Client: The target is a DUF3168 domain-containing protein from an unclassified Rathayibacter: MAELLAEPDLVDGLIDWLPERLEQNGAKATVSGRVEDAPHVRIVDTGGTDTRDGVLVGQQITLECFGRTLTESSRLMRVSSALIRSLVGEDYLPGVIVYRVGSLGGGANSADQVTKRNRYTRTLVVDTRLTAL

The starting nanobody, numbered sequentially along its chain, is: QVQLQESGGGVVGPGGSLRLACAFSGRTESIFSLAWFRQTPGEERDFVAAIVWSYGFTSYGDFVEGRFTITRDNAKNTVNLQMNFLKPEDTADYYCAAKLDEDEDDEYHYWGQGTQVTVSS

Computed backbone of the complex, before any changes:
């Protein structure tokens, strides 16, 4: 049995889980790791990964939320953040247990270009645990 | 339950440097993140920089453009903001803020009194 331990694939888990939950909360959007047409949430790993106490792992991710309006992009950011925080203590993501979620306080940005993309972003740190590969 | 005190503000010429410090006490074991915000009269507070206390992850506001560095000193329970290449646009009141692990709304609830930074020629 190989005992290689690594951080879980949090981003792929969120990409698979989030679209249905967004729709259930009145914020339907596609979700992926790429920039796509609105309404869309892009999830990327932006701050790397660090460990605590030998088993906990912090992963920094950024949500880029693209709306058909600036208001929609802000709502996508707020709903996505709240849904991700709701994972704490739950086993909704296969193979991923979330212990803590918090933002770094630098998330609310206006669109980079008015005519093309309405965008809000938020950076989260998500505590999980190392898992066997 | 967390006390925050900023220091290090002052007047400096364009292109100059300042180092702000934030000393904190109280329920320090519960701190998730410490951050710097700034505010000019009549405007909303702007996010400057944050550090996650347990991991040392940092994040910066876009306007920082590599000029500021947030660091922590675990032994002294302080967070510092090194500000280089200061511009007149950086003139503001700078506030230290803390977010605790048990704060379920993911907001900074603990704030210092602020320290003024003035960049003028």
């Amino acid at each position: 049995m190989a005992e290689l331990l690594a951080e879980p694939d949090l981003v792929d888990g969120l990409i698979d889980w989030l679209p249905e939950r967004l729709e259930q909360n009145g914020a339907k959007a596609t979700v992926s790791g790429r920039v796509e047409d609105a309404p869309h949430v892009r999830i990327v790993d932006t701050g790397g990964t660090d460990t605590r106490d030998g088993v906990l792992v912090g992963q920094q991710i950024t949500l880029e939320c693209f709306g058909r309006t600036l208001t929609e992009s802000s709502r996508l950011m707020r709903v996505s953040s709240a849904l991700i925080r709701s994972l704490v203590g739950e086993d909704y993501l296969p193979g991923v247990i979330v212990y803590r979620v918090g933002s770094l306080g630098g998330g609310a940005n206006s669109a980079d270009q008015v005519t093309k993309r309405n965008r809000y972003t938020r950076t989260l740190v998500v505590d999980t645990r190392l898992t066997a590969l | 339950q967390v006390q925050l005190q900023e220091s290090g503000g002052g007047v400096v010429g364009p292109g100059g440097s300042l180092r702000l410090a934030c000393a904190f006490s109280g329920r320090t074991e519960s701190i998730f993140s410490l951050a710097w915000f700034r505010q000019t009269p009549g405007e909303e507070r702007d996010f400057v920089a944050a550090i996650v206390w347990s991991y040392g992850f940092t994040s910066y506001g876009d306007f920082v453009e590599g000029r500021f560095t947030i660091t922590r000193d675990n032994a002294k329970n302080t967070v510092n903001l090194q500000m280089n290449f200061l511009k007149p646009e950086d003139t503001a009141d700078y506030y230290c803020a803390a977010k605790l692990d048990e704060d379920e709304d993911d907001e900074y609830h603990y704030w210092g009194q602020g320290t003024q930074v003035t960049v003028s020629s």

Consultant: All structures and binding changes here come from a computational model, not from measurement.

Client: The first mutant has Tyr55 to Asp and Tyr108 to Ser. Binder Tyr55, in CDR2, lies against target Asp50, Arg52, Gly58, Val125 and Asp127, hydrogen bonding to Asp127 and the Gly58 backbone. Tyr108, in CDR3, grazes target Ser103 to Gly105. How does binding shift?

Consultant: Predicted binding shifts sharply downward, with no reliable pose. Losing a ring and putting a carboxylate near two target aspartates could explain it, though the substitutions aren't separated.

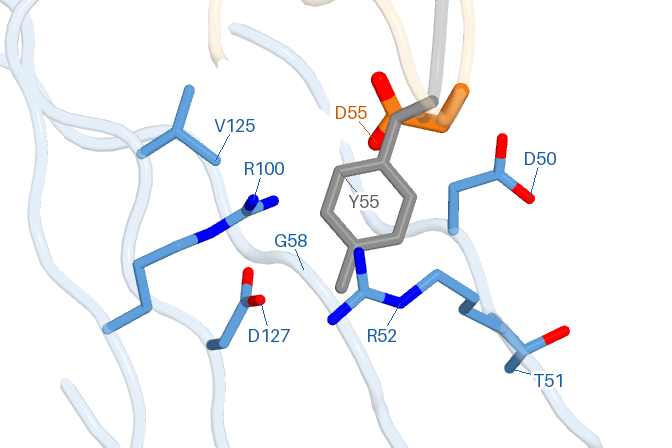
Tyr55 to Asp, laid onto the earlier pose near target Asp50, Arg52 and Asp127, with the old side chain gray, the new orange and the target blue. Throughout, dashed lines are the polar contacts of just the one model drawn; the text goes by what most predictions agree on, which may be fewer bonds.

Client: Binder Asp106, in CDR3, forms a salt bridge with target Arg85 and hydrogen bonds to Ser103. Would Asp106 to Gly hold more firmly?

Consultant: No, about as firmly, the model says. Glycine hardly reaches target Ser103, but new contacts, including a salt bridge from binder Asp62 to target Arg119, may compensate. The starting design stays.

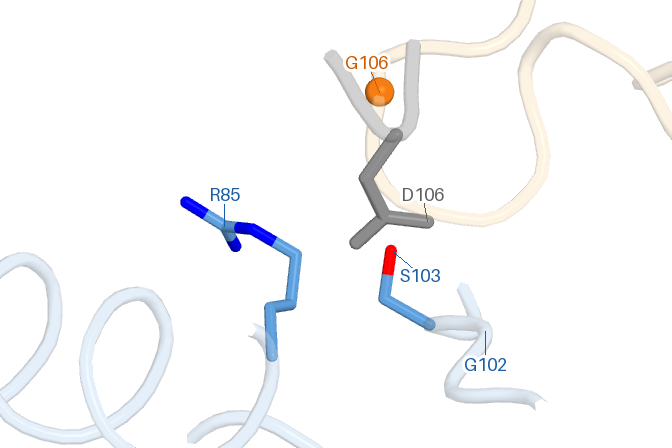
Asp106 to Gly, with target Arg85, Gly102 and Ser103.

Client: With Tyr55 to Gly alone, is the complex more or less stable?

Consultant: Less stable, as predicted, and its pose is uncertain. Glycine has no side chain to replace the tyrosine's packing or hydrogen bonds.

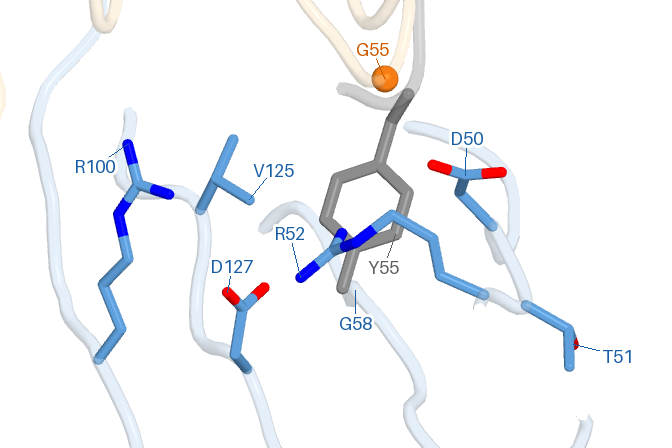
Tyr55 to Gly, with target Asp50, Arg52 and Asp127.

Client: Which way does binding move with Tyr55 to Ser?

Consultant: Downward in the model, again without a dependable pose. Serine keeps a hydroxyl, but is probably too short to reach tyrosine's partners.

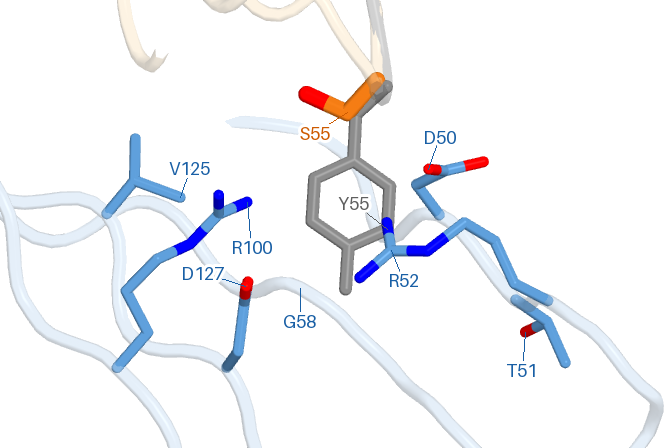
Tyr55 to Ser, with target Gly58, Val125 and Asp127.

Client: In CDR2, Gly56 has no steady contact and Ser59 rests on target Leu104. I claim Gly56 to Ala with Ser59 to Ala binds better. Agree?

Consultant: Agreed, it is predicted to bind better, becoming the best design so far. The Ala56 backbone hydrogen bonds to target Asp50, and Ala59 still meets Leu104. Alanine may steady the loop where glycine left it flexible, but neither substitution can take sole credit.

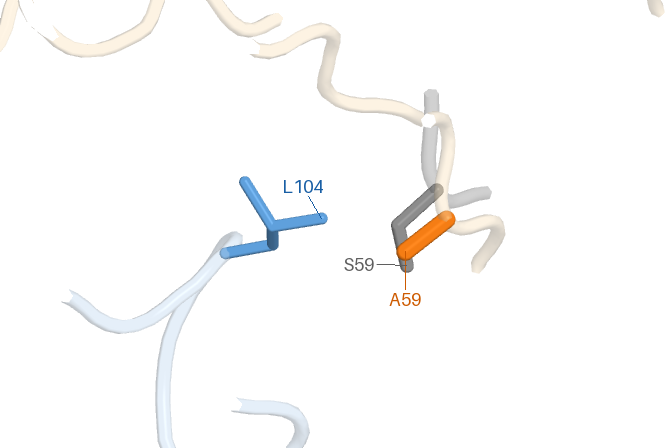
Ser59 to Ala, with target Leu104.

Client: On that design, binder Asp106 still bonds to target Arg85 and Ser103. Does Asp106 to Gly shift binding now?

Consultant: Predicted binding holds level. Those bonds go, suggesting they add little overall. The substitution isn't kept.

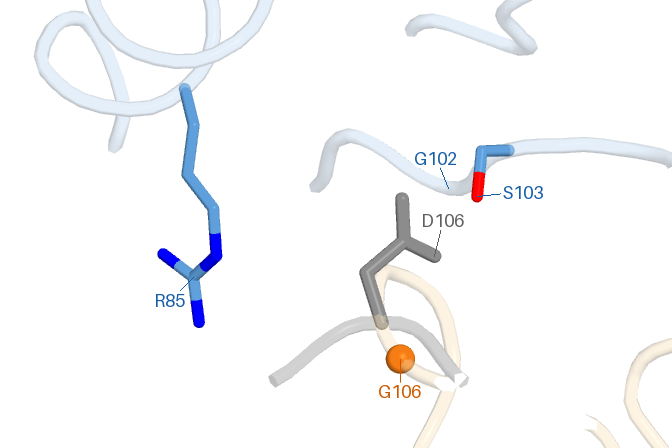
Asp106 to Gly, beside target Arg85 and Ser103.

Client: Binder Val52, in CDR2, touches target Leu104 and Val125. Would Val52 to Leu, with Ala56 to Gly and Ala59 to Ser, grip more firmly?

Consultant: No, the computed grip is far weaker, and no convincing pose emerges. Leucine may be too bulky there, but this mutant also undoes the earlier gain.

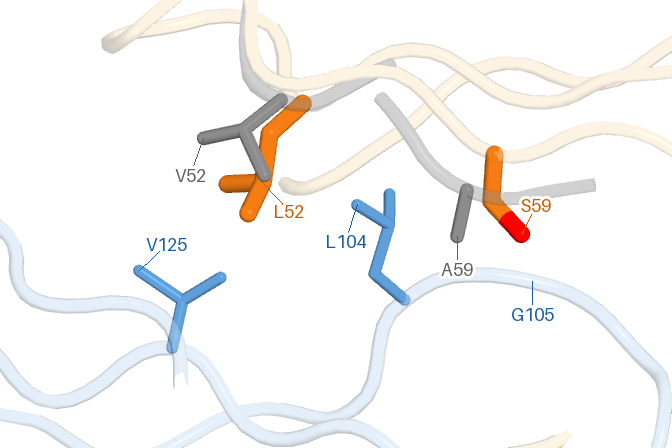
Val52 to Leu and Ala59 to Ser, with target Leu104, Gly105 and Val125.

Client: And Val52 to Asp by itself: more or less stable?

Consultant: More stable in the model, making it the best design so far. Asp52 keeps contact with target Val125 and loses Leu104, which doesn't explain the gain. Its charge might suit nearby target Arg100, though no salt bridge appears.

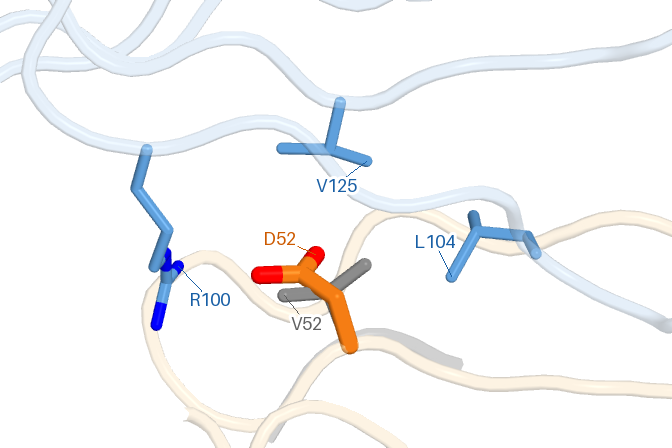
Val52 to Asp, with target Arg100, Leu104 and Val125.

Client: Binder Ser54 hydrogen bonds to target Arg52 and Arg100, Ala59 touches Leu104, and Lys99, in CDR3, hydrogen bonds to Ser103. Which direction for Ser54 to Thr, Ala59 to Ser and Lys99 to Phe together?

Consultant: Upward: predicted binding improves, and all three carry forward. Thr54 keeps the bond to target Arg100, Ser59 bonds to the Leu104 backbone and touches Thr123, and Phe99 covers Gly102 and Ser103. A ring may suit that flat stretch of strand better than a positive charge near arginines, but the credit can't be divided.

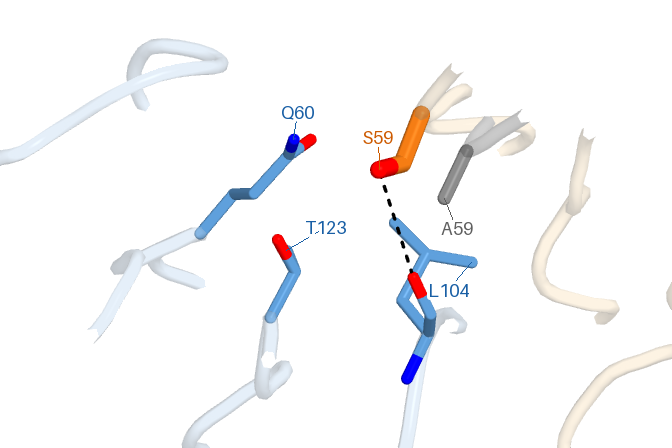
Ala59 to Ser, with target Gln60, Leu104 and Thr123.

Client: Binder Tyr55 retains its contacts, and Tyr108 now hydrogen bonds to the backbone of target Ser103 and Gly105. Suppose I say Tyr55 to Phe with Tyr108 to Phe binds better?

Consultant: I disagree; it is expected to bind far worse. Both rings still touch the target, but their hydrogen bonds vanish, and Phe55 leaves target Val125 and Asp127. At least one hydroxyl probably matters.

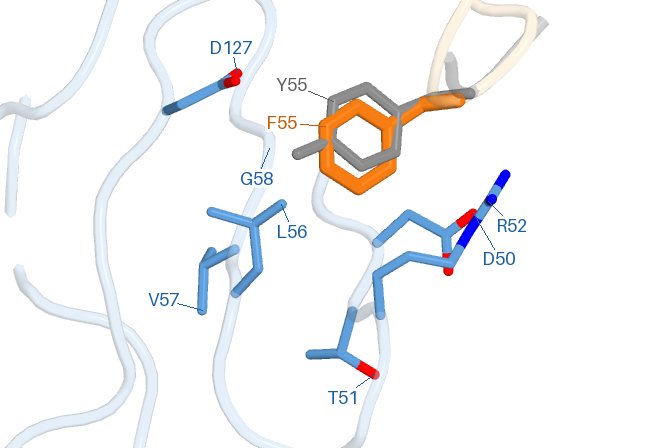
Tyr55 to Phe, with target Asp50, Arg52, Gly58 and Asp127.

Client: In the best design so far, Asp106 forms salt bridges with target Arg85 and Arg122 and hydrogen bonds to Ser81 and Ser103. Any shift from Asp106 to Gly?

Consultant: Essentially none is predicted, so aspartate stays. The Gly106 backbone bonds to target Ser103 and Arg122, perhaps making up for the salt bridges.

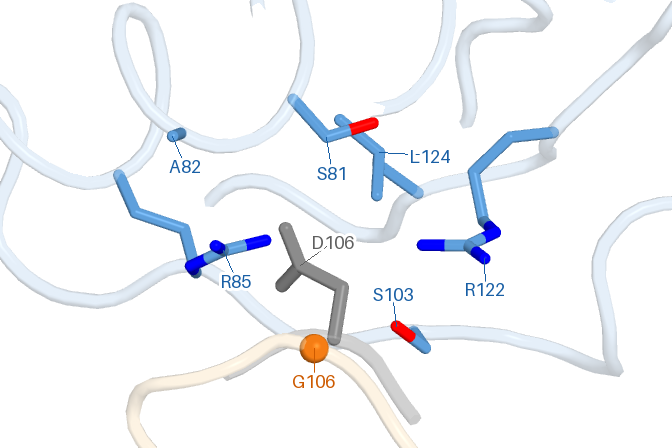
Asp106 to Gly, with target Ser81, Arg85, Ser103 and Arg122.

Client: Would Tyr55 to Gln, replacing the ring that spans target Asp50 to Asp127, hold on more firmly?

Consultant: No, less firmly in the model. Gln55 finds no lasting contact, and binder Thr54 stops touching target Arg52. A flexible polar chain seems a poor replacement for the ring.

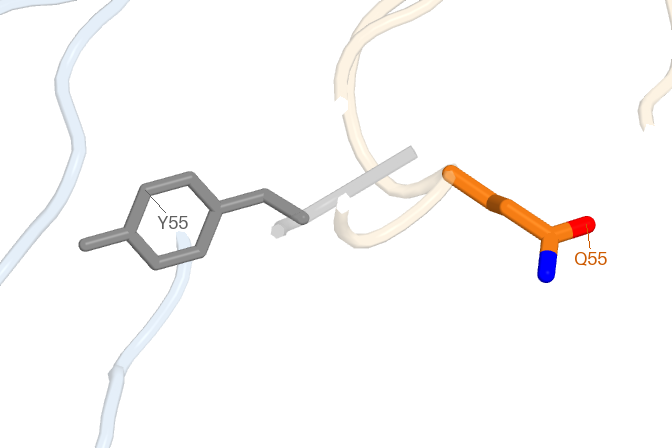
Tyr55 to Gln, with the old binder laid onto the new pose and no target residue close enough to draw.

Client: Binder Phe57 lies across target Thr49, Asp50, Gly58, Gln59, Gln60 and Val125, while Ser59 bonds to the Leu104 backbone. Is the complex more or less stable with Tyr55 to Phe, Phe57 to Trp and Ser59 to Glu?

Consultant: Much less stable, by prediction. Phe55 loses tyrosine's hydrogen bonds, Trp57 moves toward target Gly47 and Gly48, and Glu59 bonds to Gln60 instead of Leu104. The larger side chains may displace CDR2, but any of the three could be responsible.

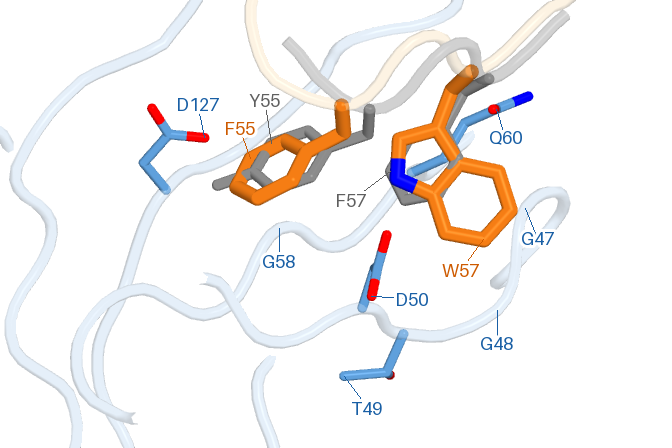
Phe57 to Trp and Tyr55 to Phe, with target Gly48, Asp50, Gln60 and Asp127.

Client: Binder Ala50 touches target Leu104, Asp52 touches Val125, and Asp105 brushes Arg85. Which direction for Ala50 to Ile, Asp52 to Asn and Asp105 to Glu?

Consultant: Steeply downward in the model, with no trustworthy pose. Isoleucine may crowd target Leu104, or the lost charge at binder position 52 may matter.

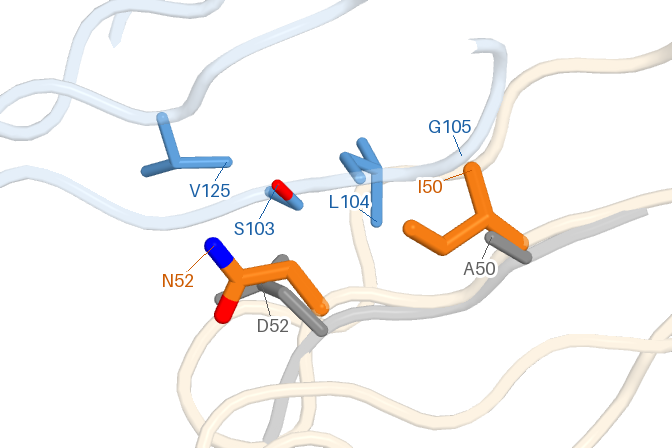
Ala50 to Ile and Asp52 to Asn, laid onto the earlier pose near target Leu104 and Val125.

Client: My claim is that Ala50 to Leu, Tyr55 to Thr and Ser59 to Pro bind better together. They replace two contacts with target Leu104 and the one with Asp127. Agree?

Consultant: No, predicted binding is far worse and the pose unresolved. Leucine adds bulk, threonine lacks the ring, and proline could distort the binder's strand; their effects can't be separated.

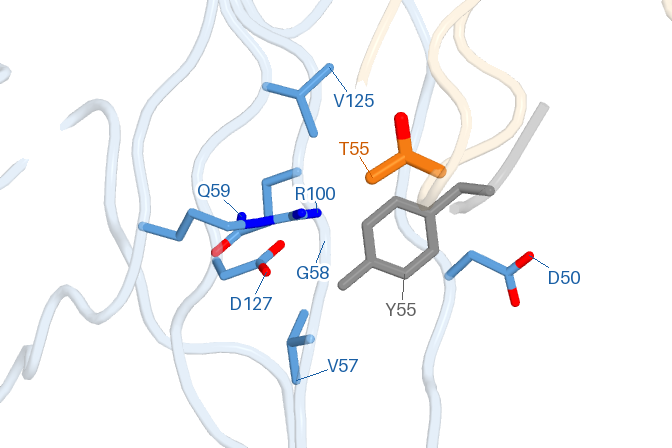
Tyr55 to Thr, laid onto the earlier pose near target Asp50, Gly58 and Asp127.

Client: Binder Ser33, in CDR1, hydrogen bonds to the target Ser103 backbone. How does Ser33 to Asn shift binding?

Consultant: Strongly downward, the model says. Asn33 keeps that bond and touches target Leu104, but binder Ser59 loses target Thr123, and binder Glu107 loses its salt bridge to Arg122. The extra bulk may disturb its neighbors.

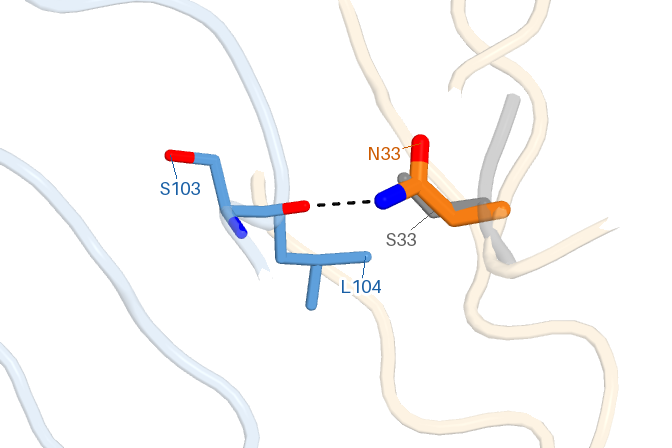
Ser33 to Asn, with target Ser103 and Leu104.

Client: Which design is best overall?

Consultant: The one with Val52 to Asp, Ser54 to Thr, Gly56 to Ala and Lys99 to Phe, predicted to bind far better than the start, with a confidently modelled interface: QVQLQESGGGVVGPGGSLRLACAFSGRTESIFSLAWFRQTPGEERDFVAAIDWTYAFTSYGDFVEGRFTITRDNAKNTVNLQMNFLKPEDTADYYCAAFLDEDEDDEYHYWGQGTQVTVSS

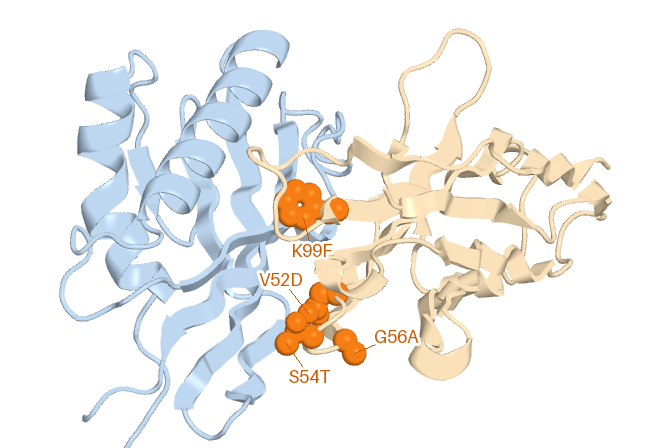
The final complex, with the target pale blue, the binder pale orange and side chains that differ from the start as orange spheres.

Client: What does this target want from a binder?

Consultant: The predictions favor aromatic rings laid across its strands and held by hydrogen bonds. Tyrosine at binder position 55 has the firmest support, as every mutant replacing it fares worse. Phe32, Phe47, Phe57, Phe99 and Tyr108 extend that surface, though none is tested alone.

Near target Ser103 and Leu104, the model appears to prefer small side chains: serine at binder position 33, alanine at 50, and serine or alanine at 59. It favors aspartate over valine at 52, while Thr54 and Ala56 arrive in successful combinations. Binder Asp62, Asp101 and Glu107 pair with target arginines, yet Asp106 shows that a salt bridge can be dispensable. The predictions argue against losing Tyr55 or enlarging Ser33 and, more tentatively, against removing the Tyr108 hydroxyl or adding bulk at binder positions 50, 52, 57 and 59.